Redesigning a minibinder against an archease domain

The surface this binder covers runs from a helix of the target across neighboring strands and loops. It is rich in acidic side chains, with methionine, leucine and tyrosine offering nonpolar patches among them. The target is an archease domain-containing protein from Eubacteriales, and the 67-residue minibinder lays two helices against it. All structures and binding outcomes here are computed predictions, with no affinity measurements behind them.

Target sequence: MRRYSYLEHICDIRLKVEADSMEELFKAALDGMNSIIAGGAAEGLPESFERRICVESMDYTCLLVDFLSEVLLLTHSHYNIFSRIEIESLSSSRLEAVLHGRRVEEFDEDIKAVTYHEAEVVKNSQGNYESVIVFDI

Starting binder: DEFLEILLRMHEHLQRQAYRRLKRLRDDDDDGDDDDDYDDAIDRIMRYYRKNAEALTRIAMRRAARQ

Backbone model:
């Protein structure tokens, strides 16, 4: 008898976001990440949790990744989908905001990490900001 | 050399981000709600570090090629 098996297969998900402002780009990325984690499971649930965040980074690209990484950690720590964000300030090196979360009992997908792999915030030919974010699943 | 400068900066940034998260986790966990939650958070931070560190040369080359 011979046997083989494939142990855990780790797949990446590539999210593309586009928006007409940097604040809207960050919100689009948050929406896309939340959709992977919970789909629509948090829709209609009450906002019952909030958390202030301050994220510092080296440029807009790294800041976007670091922002998503911070939210991801909070999401798993508190079992909340942070579907709304109040951005108080945003520069190329710093984000200050208040996240508003909705309690959920389980997640559809377990994102293991937000990566820098293909991340690059650029202005495209239509004048919009865009980036790809690669999630490690 | 722009590639080497980006590589160094990305490496230092990655280390700093992982360190900050680990330190914040330690400082906030005086009573710990659940040991499994604490261990899970550590595992997630270390996974973030490992996955990005493994690709660091490629990430730096991609950033150096763009303007």
């Amino acid at each position: 008898m011979r046997r083989y098996s494939y142990l855990e297969h780790i797949c990446d998900i590539r999210l593309k976001v586009e928006a007409d402002s940097m604040e809207e780009l960050f919100k689009a990325a948050l929406d896309g990440m939340n959709s992977i984690i919970a789909g629509g499971a948090a829709e209609g649930l009450p906002e019952s949790f909030e958390r202030r965040i301050c994220v510092e980074s080296m440029d807009y690209t790294c800041l976007l990744v670091d922002f998503l990484s911070e939210v991801l950690l909070l999401t798993h720590s508190h079992y909340n989908i942070f579907s709304r964000i109040e951005i108080e300030s945003l520069s190329s090196s710093r984000l200050e905001a208040v996240l508003h979360g909705r309690r959920v009992e389980e997640f559809d997908e377990d994102i293991k990490a937000v990566t820098y792999h293909e991340a690059e915030v650029v202005k495209n030919s239509q004048g919009n900001y865009e980036s790809v974010i690669v999630f490690d699943i | 050399d722009e590639f080497l400068e980006i590589l160094l900066r990305m490496h230092e940034h990655l280390q700093r981000q992982a360190y900050r998260r680990l330190k914040r986790l330690r400082d906030d966990d005086d009573d710990g709600d659940d040991d499994d939650d604490y261990d899970d958070a550590i595992d997630r931070i270390m996974r973030y570090y490992r996955k990005n560190a493994e690709a660091l040369t490629r990430i730096a080359m991609r950033r150096a090629a763009r303007q």

Each variant is built on the template, meaning the best design so far, and compared with it. Mutations always refer to the binder.

1. Is H13N with R21H harmful or helpful to the complex? Prediction: Very harmful. In the template, binder His13 hydrogen bonds to the target's Ser57, Asp66 and Tyr116, while binder Arg21 bonds to the backbone of that same aspartate. The variant cannot be placed reliably, perhaps because the shorter side chains fall short of these partners.

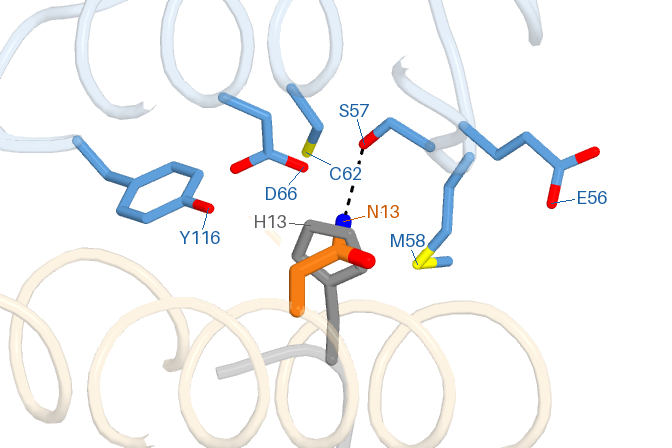
H13N near target Ser57, Asp66 and Tyr116, with the old side chain gray, the new one orange and target residues blue. Each close-up shows one of several predicted models, with close polar atoms joined by dashes; the text goes by what most predictions agree on, which may be fewer bonds.

2. Would the binder bind better or worse after R9H, Q17R and R66Y? Prediction: Much worse. Binder Arg9 originally rests on target Met58, Gln17 bonds to the backbone of target Glu56, and Arg66 pairs with target Glu120. No dependable arrangement emerges afterward, and the mutations' effects cannot be separated.

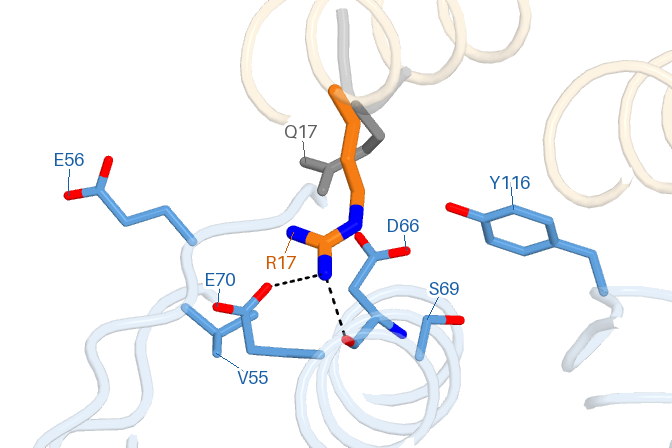
Q17R beside target Glu56, Asp66 and Glu70.

3. What happens to affinity when L14Y, K51L and N52I are introduced? Prediction: It falls sharply. Binder Leu14 only grazes target Tyr116, but Lys51 forms a salt bridge with target Asp136, and Asn52 bonds to the target backbone at Tyr116. Their nonpolar replacements can make neither bond, which may explain why no convincing complex appears.

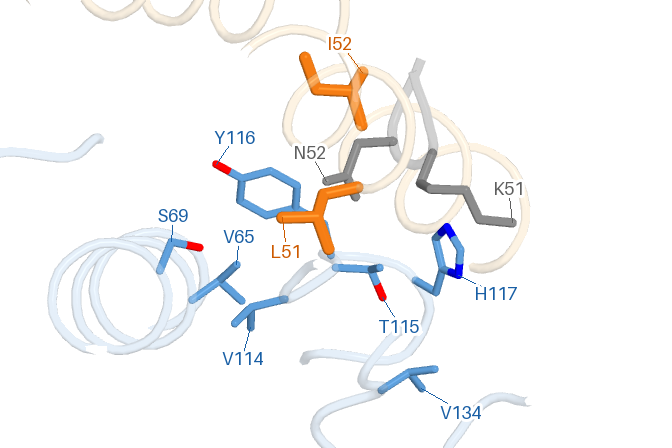
K51L and N52I overlaid on the earlier pose, near target Thr115, Tyr116 and His117.

4. Do K51F and R63N harm or help the complex? Prediction: They harm it greatly. Binder Lys51 and Arg63 form salt bridges with target Asp136 and Asp59, respectively. With both charges gone, the binder's position becomes uncertain, suggesting that charge pairing matters on this acidic surface.

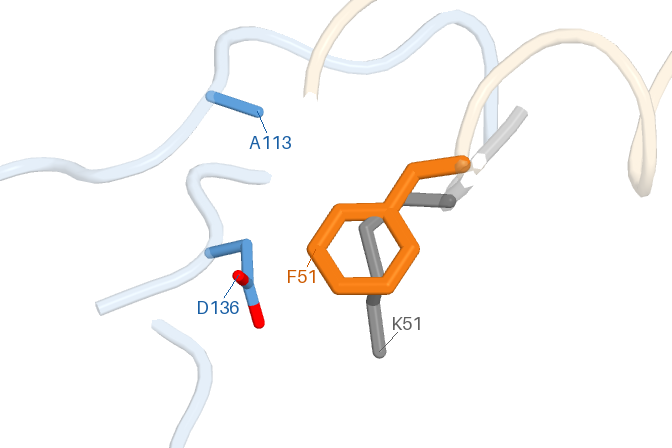
K51F with target Ala113 and Asp136.

5. Is binding better or worse after R47M, K51L and R62K? Prediction: Far worse. Binder Arg47 and Lys51 both give up salt bridges to target Asp136, which Met47 now only brushes and Leu51 presses against. Binder Lys62 trades contact with target Glu118 for a salt bridge to Glu120, apparently too little to offset leaving Asp136 beside nonpolar groups.

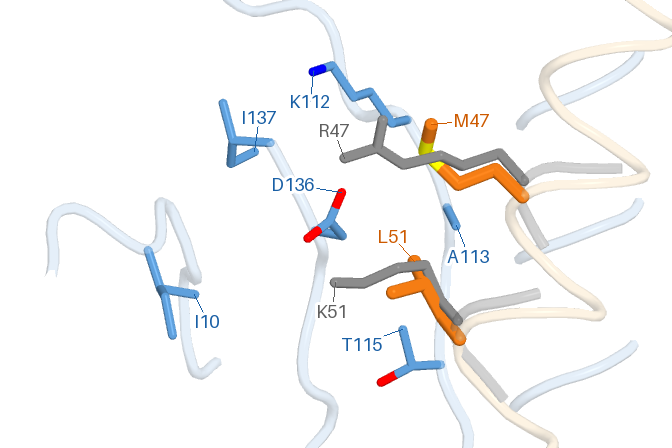
K51L and R47M near target Lys112, Thr115 and Asp136.

6. How does affinity respond to Y48W and R58E? Prediction: It rises. Binder Tyr48 hydrogen bonds to target Tyr116; the larger Trp48 instead bonds to the target's Ser69 and Val114 backbone while lying against Ala113 and Tyr116. Binder Arg21 loses its bond to target Asp66. Position 58 has no lasting target contact either way, so tryptophan's broad ring and hydrogen bond donor are the likelier, though unproven, cause. This variant becomes the template.

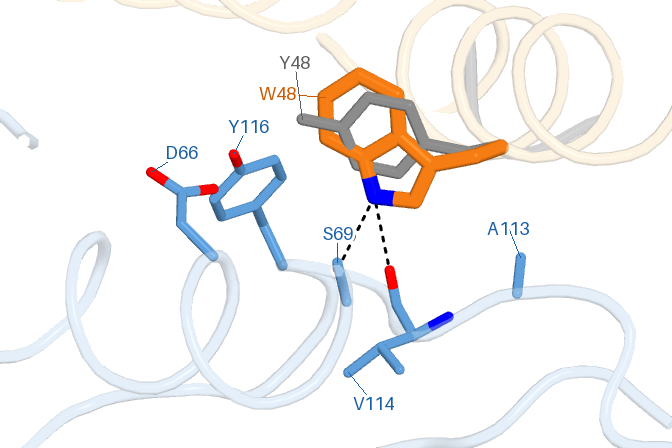
Y48W among target Ser69, Ala113, Val114 and Tyr116.

7. Are R44M and R62K harmful or helpful? Prediction: Harmful. Binder Arg44 hydrogen bonds to target His76 and forms a salt bridge with Asp110. Methionine settles against the target's Leu72, Leu73 and His76 without those bonds, plausibly a poor exchange. Binder Lys62 also has less contact with target Glu118 than arginine does.

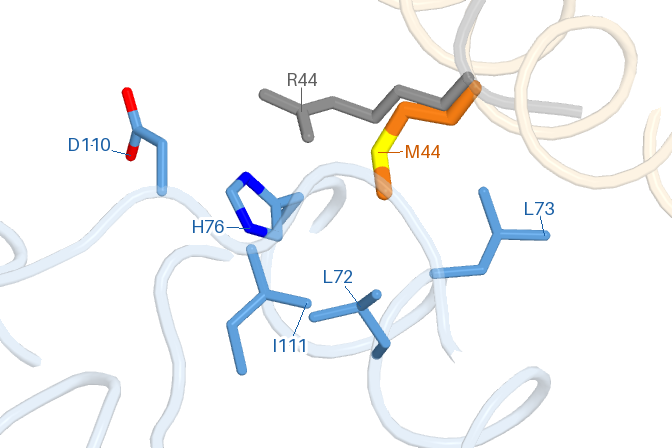
R44M near target Leu73, His76 and Asp110.

8. Would the binder hold better or worse with R44M and I59H? Prediction: Much worse. Binder Met44 again swaps polar bonds for packing. Position 59 leaves target Tyr116 and His117 for Thr61 and Cys62, and binder Met10 and Leu14 also lose their hold on target Tyr116. That wider disturbance may account for the larger drop.

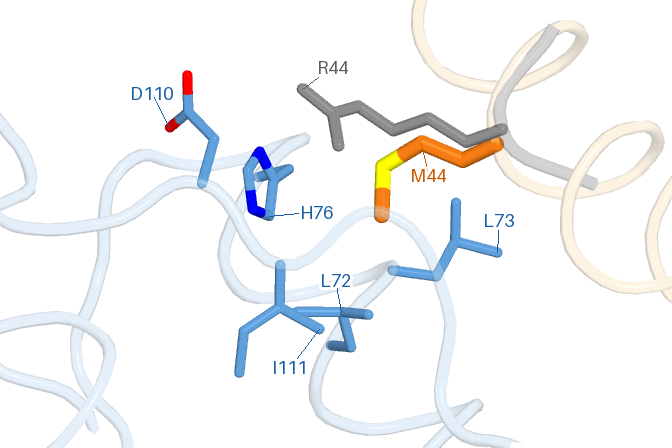
R44M with target Leu72, Leu73 and His76.

9. What do N52H and A55L do to affinity? Prediction: It drops steeply. Binder Asn52 bonds to the target backbone at Val114 and Tyr116, and Ala55 sits against target His117. Both replacements are bulkier, so crowding is plausible, although there is no trustworthy structure to confirm it.

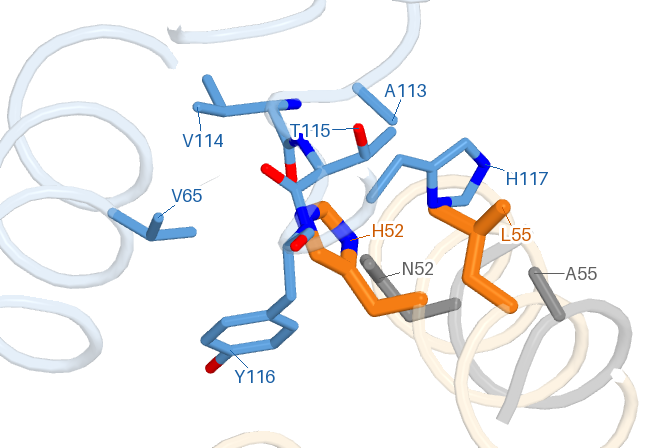
N52H and A55L overlaid on the earlier pose, beside target Val114, Tyr116 and His117.

10. Does R9F with H13A help or harm the complex? Prediction: It harms it severely. Binder Arg9 only skims target Met58 in this template, whereas His13 bonds to target Ser57, Asp66 and Tyr116. Alanine cannot sustain that network, making it the likelier reason the variant finds no clear placement.

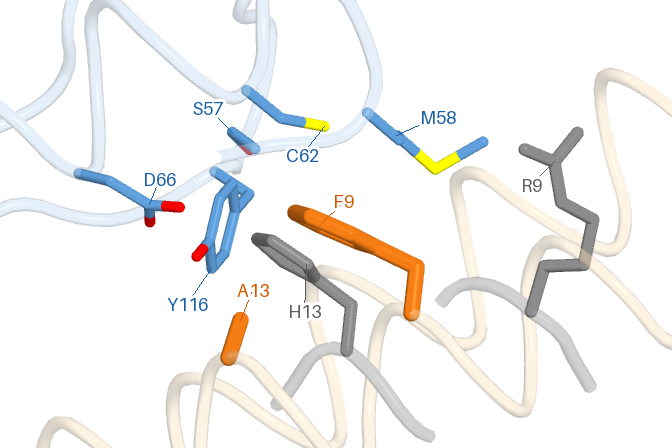
H13A and R9F near target Ser57, Met58, Asp66 and Tyr116.

11. Does binding get better or worse with M10L, K51R and R66A? Prediction: Worse. Binder Arg51 keeps the salt bridge to target Asp136 and adds bonds to Asp12 and His117. However, binder Leu10 touches target Met58 without methionine's reach to Cys62 and Tyr116, and Ala66 loses the salt bridge to target Glu120. The losses seem to outweigh the gains.

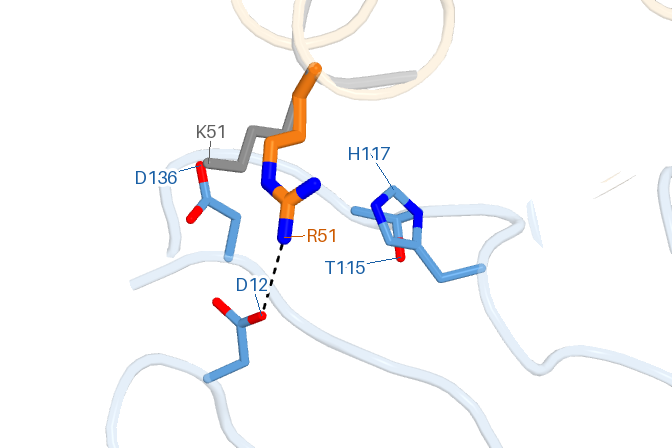
K51R among target Asp12, His117 and Asp136.

12. What happens to affinity with R44Y, N52I and R63W? Prediction: It falls a long way. These mutations remove the binder's salt bridges to target Asp110 and Asp59, along with Asn52's bonds to the target backbone. No reliable complex results, so any new contacts are unknown.

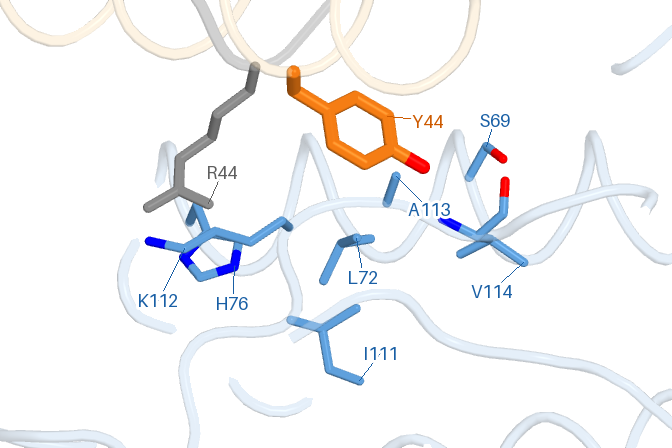
R44Y overlaid on the earlier pose, near target Leu72, His76 and Ile111.

13. Are L14F and I59W helpful or harmful at the interface? Prediction: Very harmful. Both new rings touch target Tyr116, as the original side chains do, and new bonds form nearby. Yet binder Trp48 loses its contact with target Tyr116 and its bond to the Val114 backbone, suggesting that the added bulk disturbs the fit.

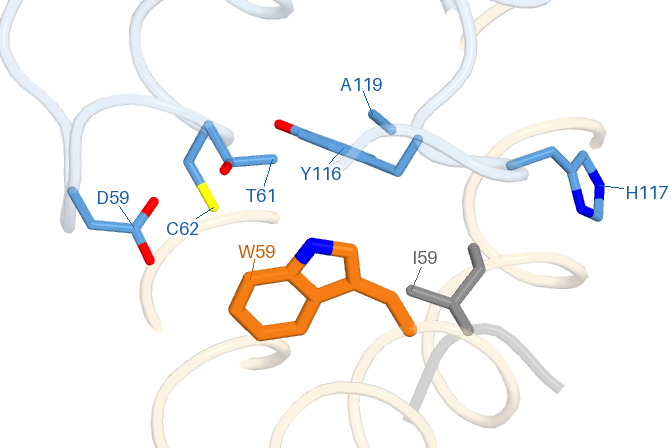
I59W beside target Cys62, Tyr116 and His117.

14. After R44K and R66Y, would the binder bind better or worse? Prediction: Worse. The binder's arginines pair with target Asp110 and Glu120, but neither replacement keeps a stable contact, and the binder sits differently. Lysine preserves the charge at position 44, hinting that arginine's reach and hydrogen bonding also count.

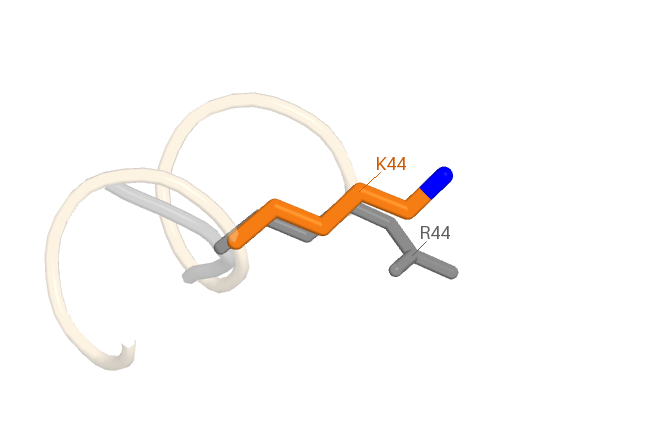
R44K with the old binder overlaid on the new pose and no target residue near enough to draw.

15. How does affinity change with D29F, D37H and A41L? Prediction: It rises. Unlike Asp37, binder His37 engages the target, bonding to the His76 backbone and touching Ser77. Binder Leu41 covers those same residues, where alanine only grazes target Leu73. Position 29 stays off the interface. Binder Arg21 now reaches target Leu73, and Arg44 bonds to the backbone of target Ile111, though near the like charge of Lys112. Fuller coverage of the target helix probably helps, and all three mutations enter the template.

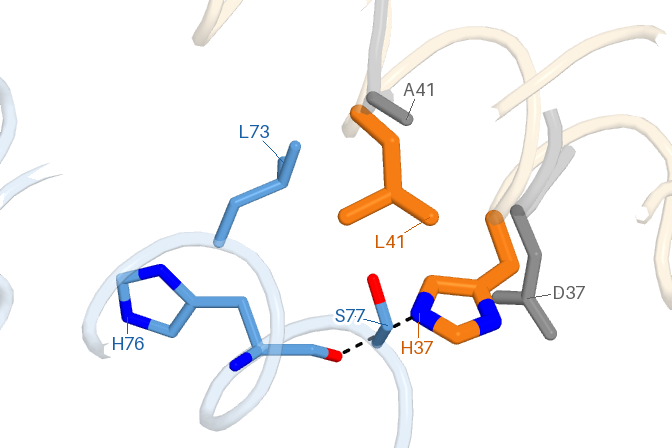
A41L and D37H near target Leu73, His76 and Ser77.

16. Do R20K and R47Y help or harm the complex? Prediction: Neither; they are roughly neutral. Binder position 20 remains at the fringe of target Glu56. Tyr47 replaces the salt bridge to target Asp136 with a hydrogen bond and adds contact with Ala113, which may compensate. Binder Arg44 loses its bond to target Ile111. The template stays unchanged.

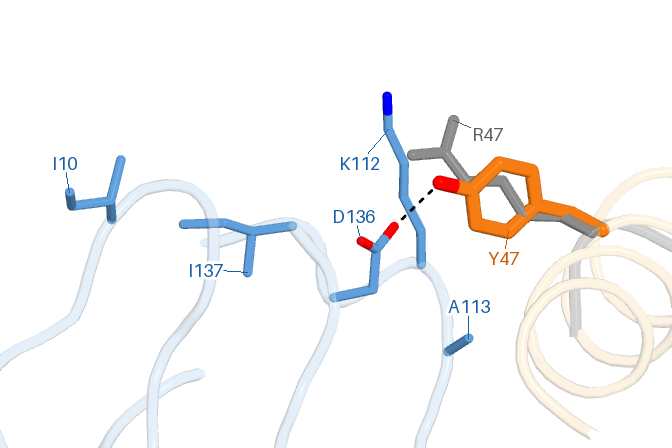
R47Y with target Lys112, Ala113 and Asp136.

17. Is binding stronger or weaker after R24Q and A55L? Prediction: Far weaker. Glutamine cannot keep binder Arg24's salt bridge to target Glu70, and leucine may crowd target His117 where alanine fits. As in variant 9, which shares A55L, the placement is unresolved, but neither variant isolates that mutation.

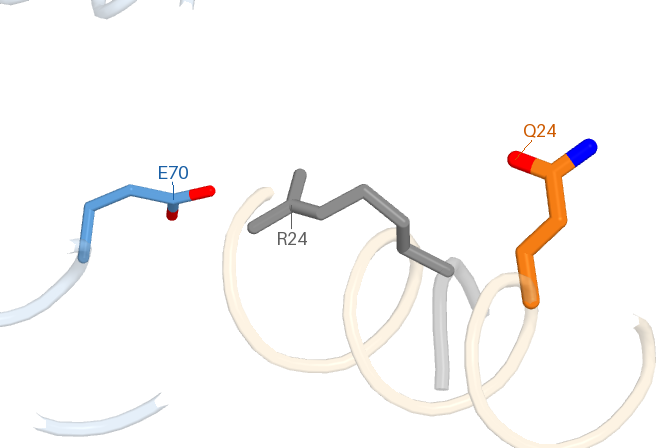
R24Q overlaid on the earlier pose, with target Glu70.

18. What happens to affinity when L14I and R66S are introduced? Prediction: It holds steady. Binder Ile14 rests on target Tyr116 as leucine does, and Ser66 hydrogen bonds to target Glu120 in place of a salt bridge. These appear to be adequate substitutes, even though binder His13 loses its bond to target Tyr116. Neither is carried forward.

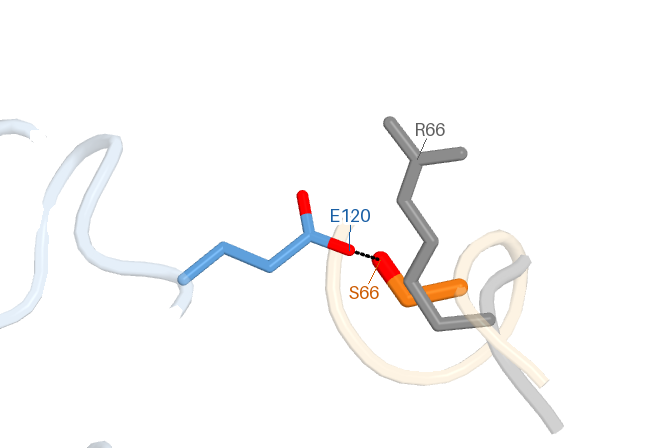
R66S beside target Glu120.

19. Are M10L, H13N and R21H harmful or helpful together? Prediction: Very harmful. Binder Met10 nestles against target Met58, Cys62 and Tyr116, His13 supplies its hydrogen bond network, and Arg21 now forms a salt bridge with target Asp66. Replacing them leaves no credible complex, echoing variant 1 and suggesting that this region remains important.

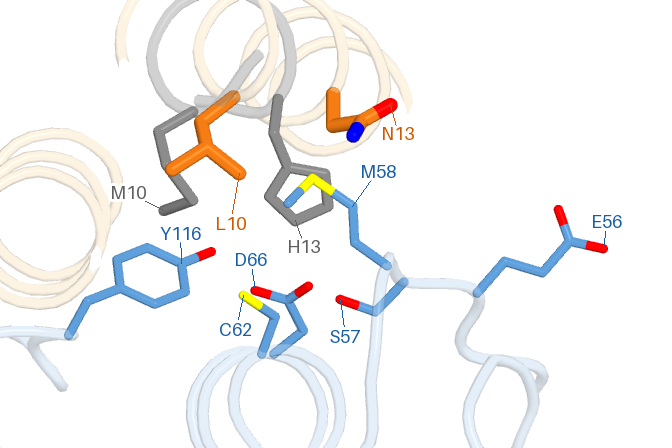
H13N and M10L overlaid on the earlier pose, near target Met58, Cys62, Asp66 and Tyr116.

The best design overall is variant 15, which carries D29F, D37H, A41L, Y48W and R58E. It is predicted to bind far better than the starting design, with a confidently modelled interface.

Final binder: DEFLEILLRMHEHLQRQAYRRLKRLRDDFDDGDDDDHYDDLIDRIMRWYRKNAEALTEIAMRRAARQ

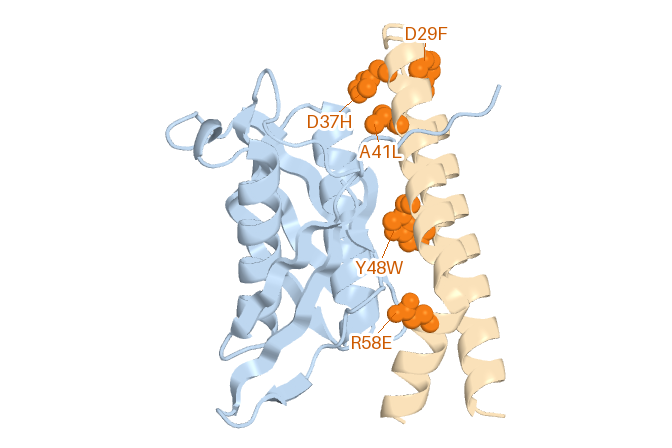
The whole final complex, with the target pale blue, the binder pale orange and side chains that differ from the start as orange spheres.

The predictions favor a binder that fits closely around target Tyr116. On the binder, that means tryptophan at 48, hydrogen bonding from His13 and Asn52, moderately sized nonpolar side chains at 10, 14 and 59, and a small residue at 55. Histidine at 37 and leucine at 41 extend the interface over target His76 and Ser77. Because the mutations come in groups, these individual preferences are inferences.

Around that center, the predictions favor positive charges facing the target's acids: binder Arg21 with Asp66, Arg24 with Glu70, Arg44 with Asp110, Lys51 with Asp136 and Arg63 with Asp59. Binder positions 47 and 66 appear to accept neutral side chains that still hydrogen bond to their acidic partners. The changes to avoid, as modelled, are shortening His13, trading the polar bonds at 44, 51 or 52 for nonpolar contact, and adding bulk at 14, 55 or 59 beside target Tyr116 and His117.